Side-chain choices for a nanobody against a MerR-type protein

How can a binder cover exposed leucines when lysines, an aspartate and polar backbone groups lie close by? Burying a greasy side chain is generally favorable, but burying a polar group carries a cost unless it finds a partner. This is the problem posed by a patch of helices and loops on our target, a bacterial HTH merR-type domain-containing protein. The binder is a nanobody (VHH). All structures and outcomes here are model predictions, with no experiment behind them.

Target sequence: MSKCMIESKPMVDPAGVYSVKRTCAKLEISYKTLRSYRMKGLIQPMNPTTSRRLKYTGQSILDCWSKICLL

Starting nanobody: EVQLLESGGGEVQPGGSLRLSCAASGFTFSSSPMSWYRQAPGKQREWVSTINSDGKTRYAESVKGRFTISRDNAKNTLYLQMSSLRAEDTAVYYCAKIDVTRRGGIILIVYSYWGQGTLVTVKP

In silico complex, binder last:
């Protein structure tokens, strides 16, 4: 079991493409929290926010984790 | 009142260097994580780098190996040393203090403080 969600580096392929559900799983956060992160600029989807299904690159997930680790 | 004032922006040739500064006041600087963000014309503001109170650093992939974040707690000043500058680095650079709370291991953003920004232009 990881010590804390923030300290556990997400295991993703940086070039991979992740659904909202899988992004939440990799960051160990709720859909609501992911939406808050997106709205506040902590993570940016690879497709327009008006899209029916938002997608995130693995690198965007790593960048999100990396910056919030220090906050 | 939290105040952040960026300086050091200017025009530079590709491959050049600049050092940005951010004068901070109104909070205990030495115990606060600090960040740089940037915004190019027509683009969303993007994260550049963060440094915590212990001096640990993280960088966006696009700037790794070229930019160095640092802090001087005696002067309440945050720095960004930029090297090997490219046209895509042209942006307004912002110093930021992002306040969070931790709830069940989750980081929640409470408030964000931003300076007015300093313009960096890398001439083609």
């Amino acid at each position: 079991m990881s010590k804390c969600m923030i300290e556990s580096k997400p295991m993703v392929d940086p070039a991979g493409v992740y659904s909202v559900k899988r992004t939440c799983a990799k960051l160990e956060i709720s859909y609501k929290t992911l939406r808050s992160y997106r709205m506040k600029g902590l993570i940016q989807p690879m497709n327009p926010t008006t899209s029916r299904r938002l997608k995130y690159t693995g690198q965007s997930i790593l960048d999100c984790w990396s910056k919030i680790c220090l906050l | 009142e939290v105040q952040l004032l960026e300086s050091g922006g200017g025009e530079v040739q590709p491959g050049g260097s600049l050092r940005l500064s951010c004068a901070a006041s109104g909070f205990t600087f030495s115990s606060s994580p600090m960040s740089w963000y940037r915004q190019a014309p027509g683009k969303q503001r993007e994260w550049v780098s963060t440094i915590n109170s212990d001096g640990k650093t993280r960088y966006a992939e696009s700037v790794k190996g070229r930019f160095t974040i640092s802090r001087d707690n005696a002067k309440n000043t945050l720095y960004l040393q930029m090297s090997s500058l490219r046209a895509e680095d042209t942006a307004v650079y912002y110093c930021a203090k992002i306040d969070v709370t931790r709830r069940g291991g989750i980081i929640l953003i409470v408030y964000s403080y931003w300076g007015q920004g300093t313009l960096v232009t890398v001439k083609p």

Residues are numbered sequentially along each chain, without an antibody scheme. At the start, the binder's three variable loops, CDR1 to CDR3, gather around target L70 and L71, while its framework W47 lies against target D63 and K67. Each mutant is made from the current lead and compared with it. All mutations are in the binder.

1. What does reversing a charge with R102E do? In CDR3, R102 forms a hydrogen bond to the backbone of target L71. The mutation is predicted to weaken binding, and the starting design stays the lead. The model cannot place this mutant reliably, but a likely reason is that glutamate cannot donate the bond that arginine does. Target L71 also ends the chain shown, where a terminal carboxylate could repel an acid.

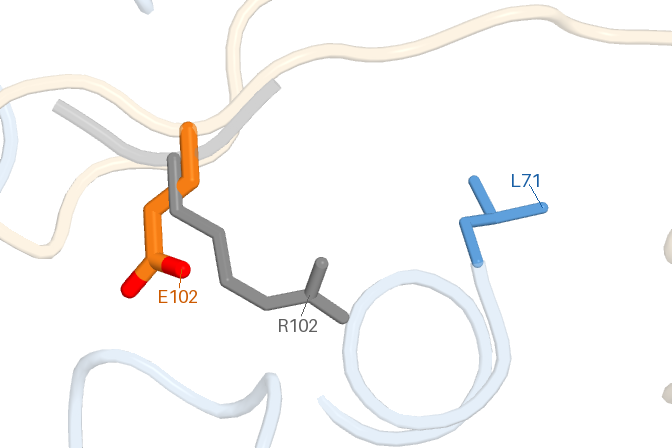
R102E beside target L71, with the old side chain in gray, the new one in orange and the target in blue. In every panel, a dashed line is a polar contact in that particular model; the text follows the consensus of the predictions, so the two can differ.

2. How does the CDR2 mutant T50N/I51F/N52R fare? Binder T50 and N52 rest against target L70, which I51 only grazes. The calculation disfavors the combination. No dependable bound arrangement emerges. Larger side chains may crowd the leucine, although the blame cannot be assigned to any one mutation.

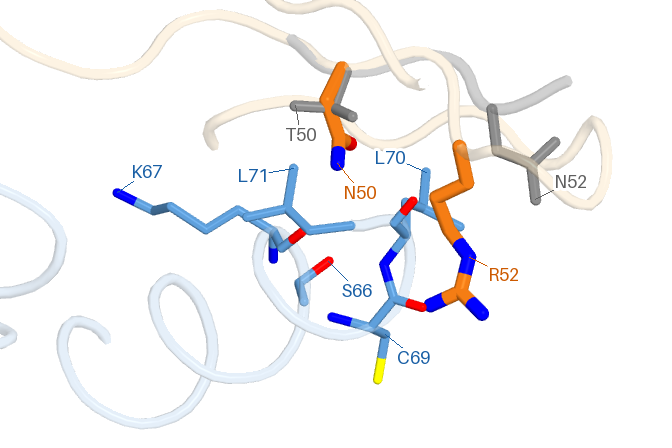
T50N and N52R, laid onto the earlier design's pose, with target S66, K67, C69, L70 and L71.

3. What follows from R58K, which keeps the positive charge? In CDR2, R58 hydrogen-bonds to target S66 and lies against both S66 and L70. The swap is predicted to be harmless but brings no gain, so it is not kept. Lysine touches the same residues without the hydrogen bond, and binder Y37 gains a contact with target G41. The arginine's bond therefore seems dispensable.

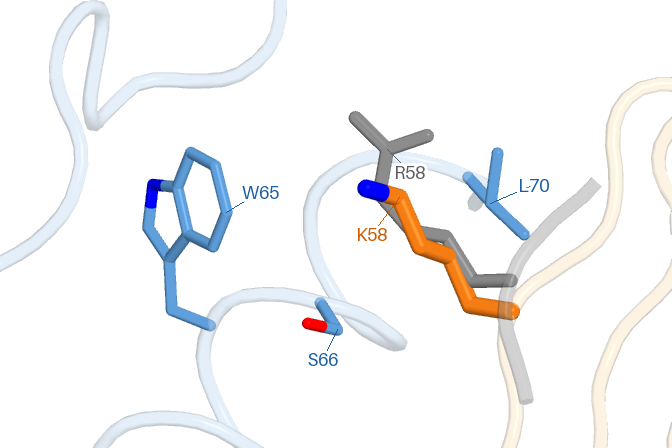
R58K with target W65, S66 and L70.

4. What happens when N52I puts a hydrocarbon in place of an amide? Binder N52 sits against the nonpolar target L70. By the model, this mutant is less likely to bind. Its position on the target is uncertain, so the cause must be inferred: asparagine's shape or polar group may support CDR2 in a way that isoleucine cannot.

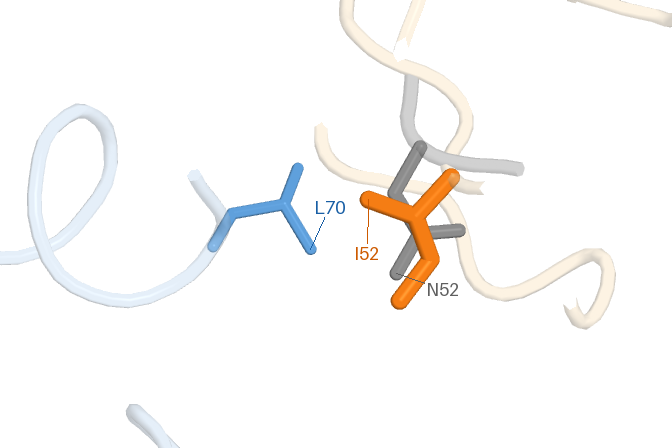
N52I next to target L70.

5. How does an aromatic ring fare there, in N52Y? The residue replaced is again the CDR2 asparagine that touches target L70. This mutation is predicted to be harmful. There are no trustworthy new contacts to inspect. Tyrosine can form hydrogen bonds, but its hydroxyl lies at the far end of a bulky ring and probably cannot stand in for a compact amide.

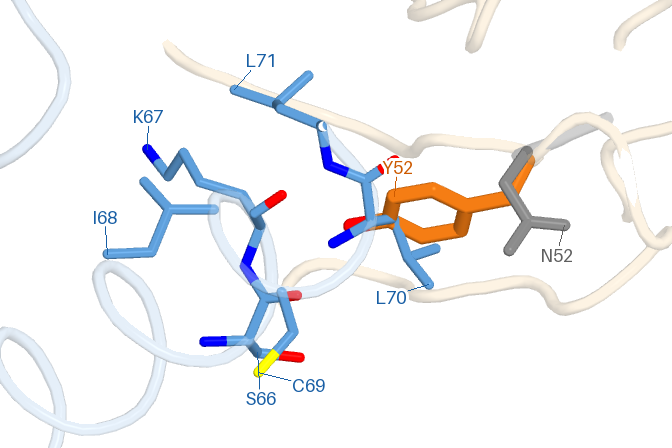
N52Y, superimposed on the earlier design's pose, with target residues S66 through L71.

6. What is the effect of K56V/R58Q/G105P? In CDR2, K56 brushes target L70, and R58 contacts target S66 and L70. In CDR3, G105 just reaches target M5 and I6. The modelled interface comes out about as good as before, and the current lead is retained. Binder V56 now rests on the leucine, Q58 keeps its neighbors but loses the hydrogen bond, and P105 has no lasting contact. These positions appear tolerant, though gains and losses could be cancelling.

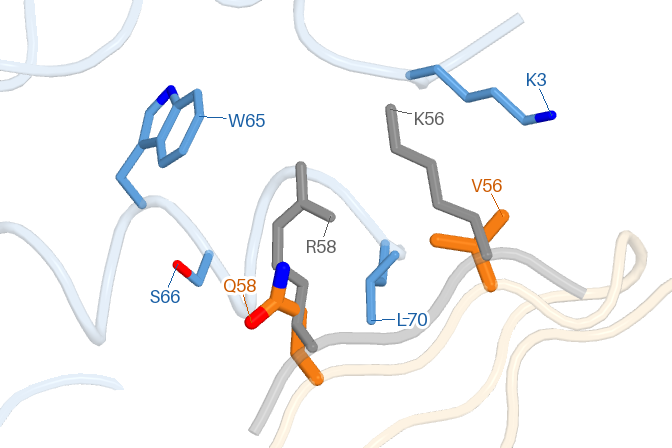
R58Q and K56V with target K3, W65, S66 and L70.

7. What does P33W do in CDR1? Binder P33 nestles against target L70 and L71. Tryptophan is disfavored by the calculation. The model settles on no clear complex, and a reasonable inference is that the double ring is too large for the space that proline occupies.

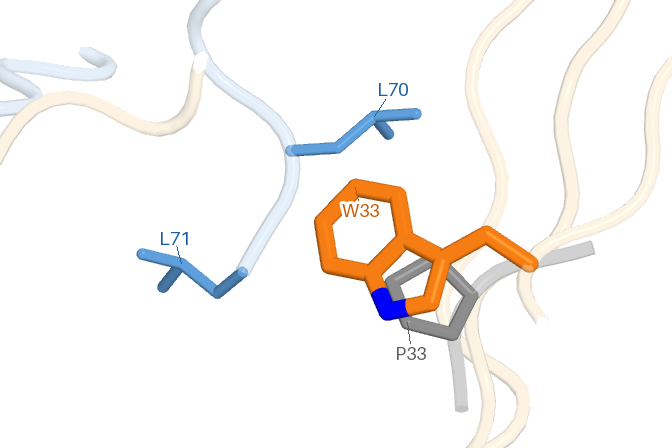
P33W beside target L70 and L71.

8. How does CDR2 respond to S53I/K56R? Binder S53 has no regular contact with the target, and K56 only skims target L70. The pair is predicted to weaken binding. The mutant cannot be positioned with confidence, and the sparse original contacts do not explain the loss.

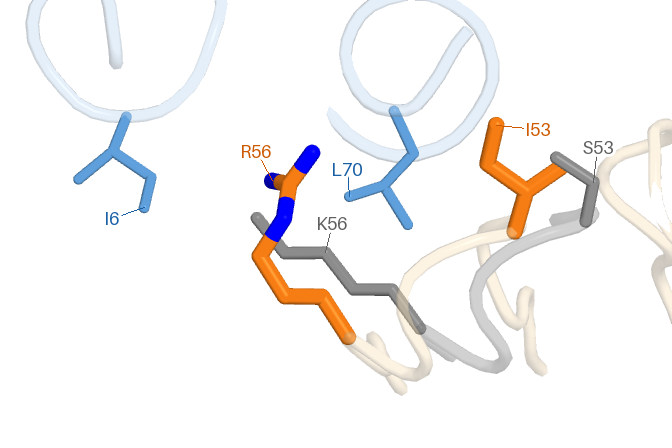
K56R and S53I with target I6 and L70.

9. What comes of changing all three loops with P33S/R58G/Y111K? Binder P33 lies against target L70 and L71, R58 bonds to target S66 and touches L70, and Y111 has no steady partner on the target. The modelled interface improves, and this mutant becomes the current lead. Binder S33 hydrogen-bonds to the backbone of target L70 while staying against L71. Binder G58 hardly reaches the target, and K111 makes no persistent contact. The new bond may contribute, but no mutation is tested alone, so credit belongs to the set.

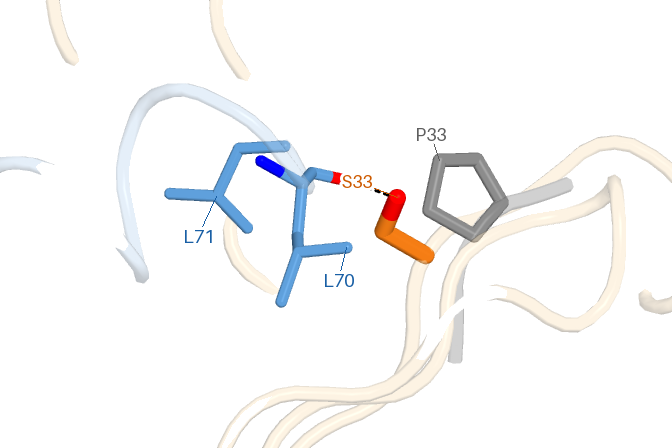
P33S with target L70 and L71.

10. What do two valines, T50V/N52V, do to the new lead? Both original CDR2 residues are small and polar, and both touch target L70. The modelled interface deteriorates sharply. No convincing placement is found. Since valine is close to both residues in size, bulk alone is a poor explanation, and the loss of polar groups or the added branching at position 52 may matter more.

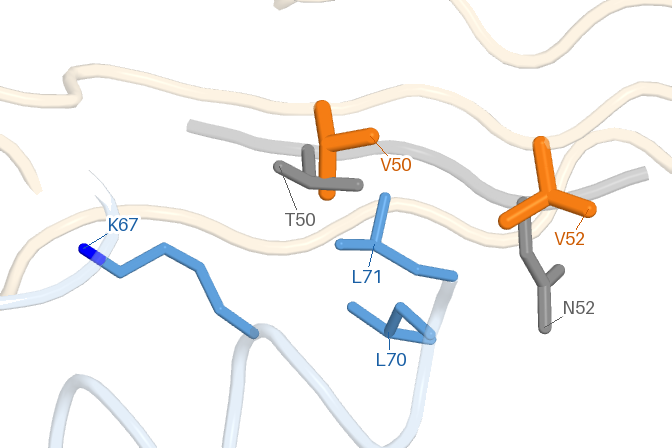
T50V and N52V with target K67, L70 and L71.

11. Where does N52F/K56V/I109L stand? Binder N52 contacts target L70, K56 lightly touches it, and I109 in CDR3 leans on target K40 and L42. This mutant is far less likely to bind, by the model. Its contacts cannot be read reliably. N52F is the leading suspect, given the result for tyrosine there and the presence of K56V in a neutral mutant, but I109L may share the blame.

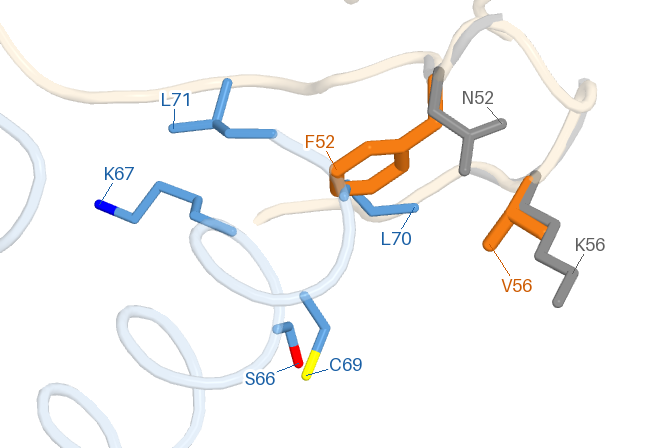
N52F and K56V, overlaid on the earlier design's pose, with target S66, K67, C69, L70 and L71.

12. What results from S33F/D54N/I106R? Binder S33 bonds to the backbone of target L70 and touches L71. In CDR2, D54 grazes target S2, while I106 in CDR3 has faint contacts with target E28, I29, T33 and Y37. The combination is predicted to be very harmful, and it yields no well-defined complex. Phenylalanine lacks serine's hydroxyl and may crowd the leucines, as proposed for tryptophan, though the other two mutations could also contribute.

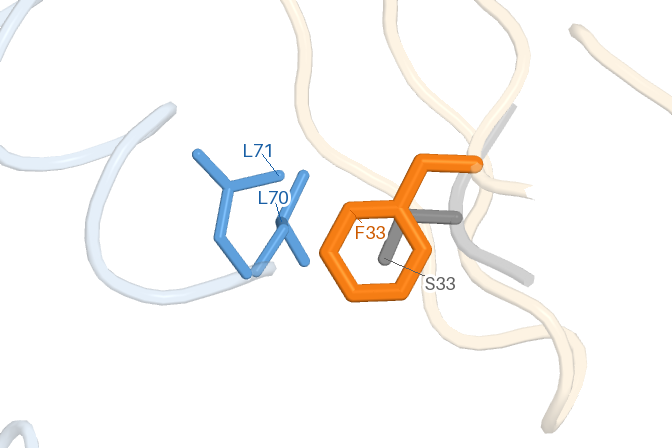
S33F next to target L70 and L71.

13. How does a shift toward negative charge, K56H/G58D/I109E, play out? Binder K56 and G58 are at the fringe of target L70, and I109 rests against target K40 and L42. The calculation strongly disfavors this mutant and leaves its placement unresolved. Glutamate might in principle pair with the target lysine, but each new acid also replaces a residue near a target leucine, where shedding water could be costly. The individual effects cannot be separated.

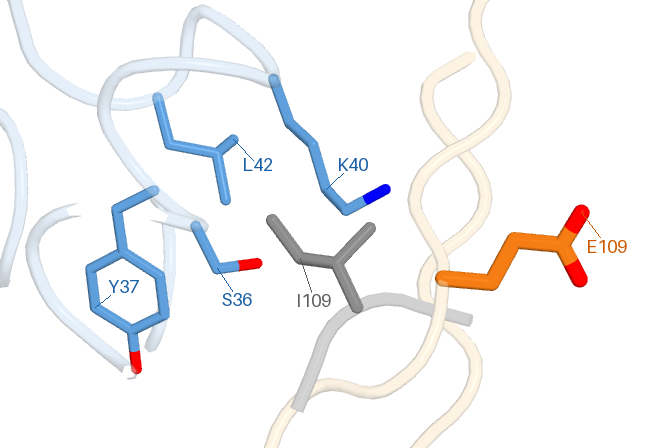
I109E with target S36, Y37, K40 and L42.

14. What does L108T change? In CDR3, L108 makes only glancing contact with target T33. The mutation is predicted to strengthen binding and is carried into the current lead. Threonine itself has no steady target contact, but binder R102 gains a hydrogen bond to the backbone of target I68, and binder I107 now meets target L42. The benefit is probably indirect, with the smaller, more polar residue letting the loop seat its other side chains better.

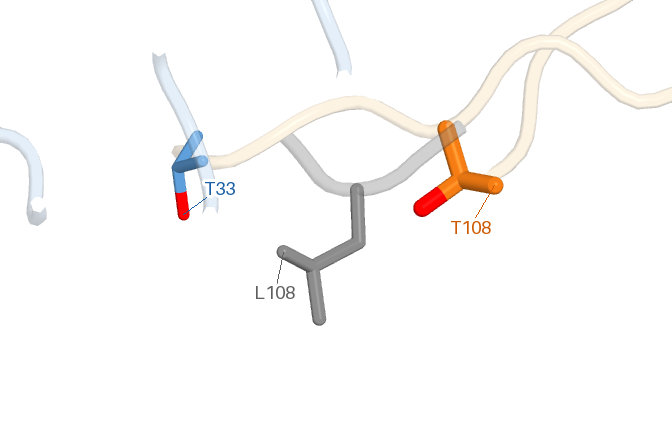
L108T with target T33.

15. What happens with S33P/I109G, which restores the CDR1 proline and removes a CDR3 side chain? Binder S33 bonds to the backbone of target L70 and touches L71, while I109 contacts target K40 and L42. The pair is predicted to be helpful, and the mutant takes over as the current lead. Binder P33 lies against target L71, and G109 scarcely reaches target K40. In the framework, E61 gains contact with target L62 and a backbone hydrogen bond to target D63, although binder K64 comes near the like charge of target K9. Glycine may let the nanobody settle differently, but neither mutation is isolated. The serine's hydrogen bond is evidently not essential in the model.

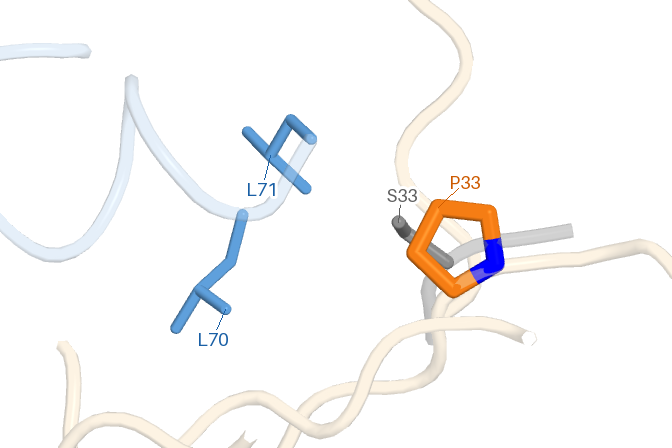
S33P beside target L70 and L71.

16. How does N52F behave on its own in this background? Binder N52 still sits against target L70. The mutation is predicted to weaken binding greatly, and the current lead stands. No reliable bound structure results, but this time the loss belongs to phenylalanine alone. Together with the other replacements here, it suggests that the position needs asparagine's combination of compact shape and polarity.

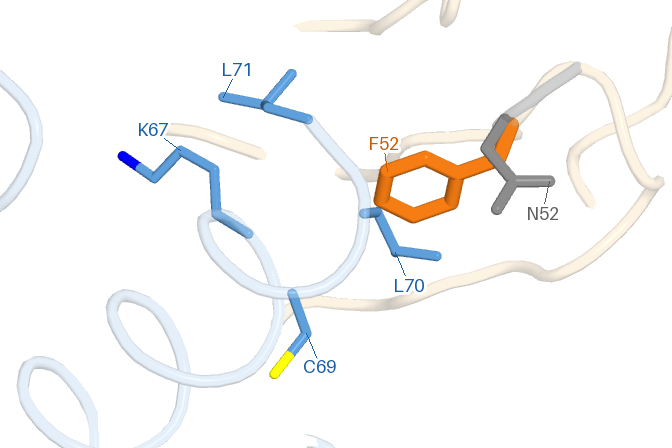
N52F, placed on the earlier design's pose, with target K67, C69, L70 and L71.

The best design overall is mutant 15. With proline back at position 33, it differs from the start by R58G/L108T/I109G/Y111K. The calculation favors it over the start by a large margin, although confidence in its modelled interface is only moderate.

Final nanobody: EVQLLESGGGEVQPGGSLRLSCAASGFTFSSSPMSWYRQAPGKQREWVSTINSDGKTGYAESVKGRFTISRDNAKNTLYLQMSSLRAEDTAVYYCAKIDVTRRGGIITGVKSYWGQGTLVTVKP

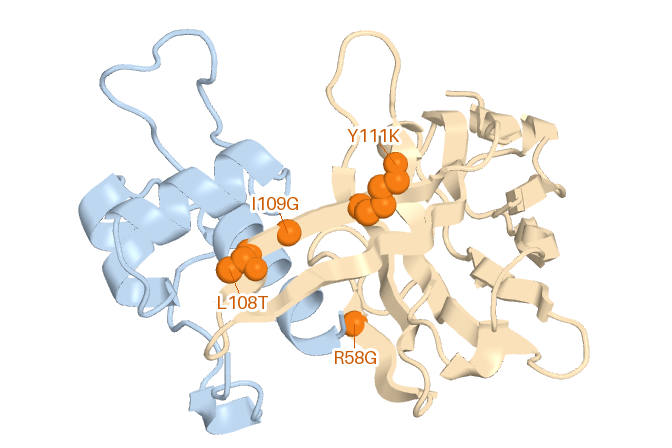
The whole final complex, with the target in pale blue, the binder in pale orange and the side chains that differ from the start as orange spheres.

The predictions favor a binder that fits closely around the target's last two leucines. Target L71 is met by nonpolar P33, I98 and V100 of the binder, whereas target L70 is met by the small, polar T50 and N52. Binder position 33 accommodates proline or serine. Position 102 favors arginine over glutamate, with the arginine bonding to the backbone of target I68 and L71.

Further along CDR3, hydrophobic side chains cover a second patch: I106 meets target T33 and Y37, I107 meets target Y37, L42 and I68, and V110 meets target K40 and L42. The backbone of I107 also bonds to target Y37. Within this loop, threonine is favored over leucine at 108, and glycine suits 109 at least alongside P33. The framework completes the interface, with W47 against target D63, S66 and K67, and backbone hydrogen bonds from R45 to target Q44 and from E61 to target D63.

The predictions argue against aromatic rings at binder position 33, hydrophobic or bulky replacements for N52, an acid at 102, and the combination that puts acids at 58 and 109. Position 58 otherwise appears permissive. Even beside a target leucine, the model favors keeping a compact polar residue over adding a greasier one.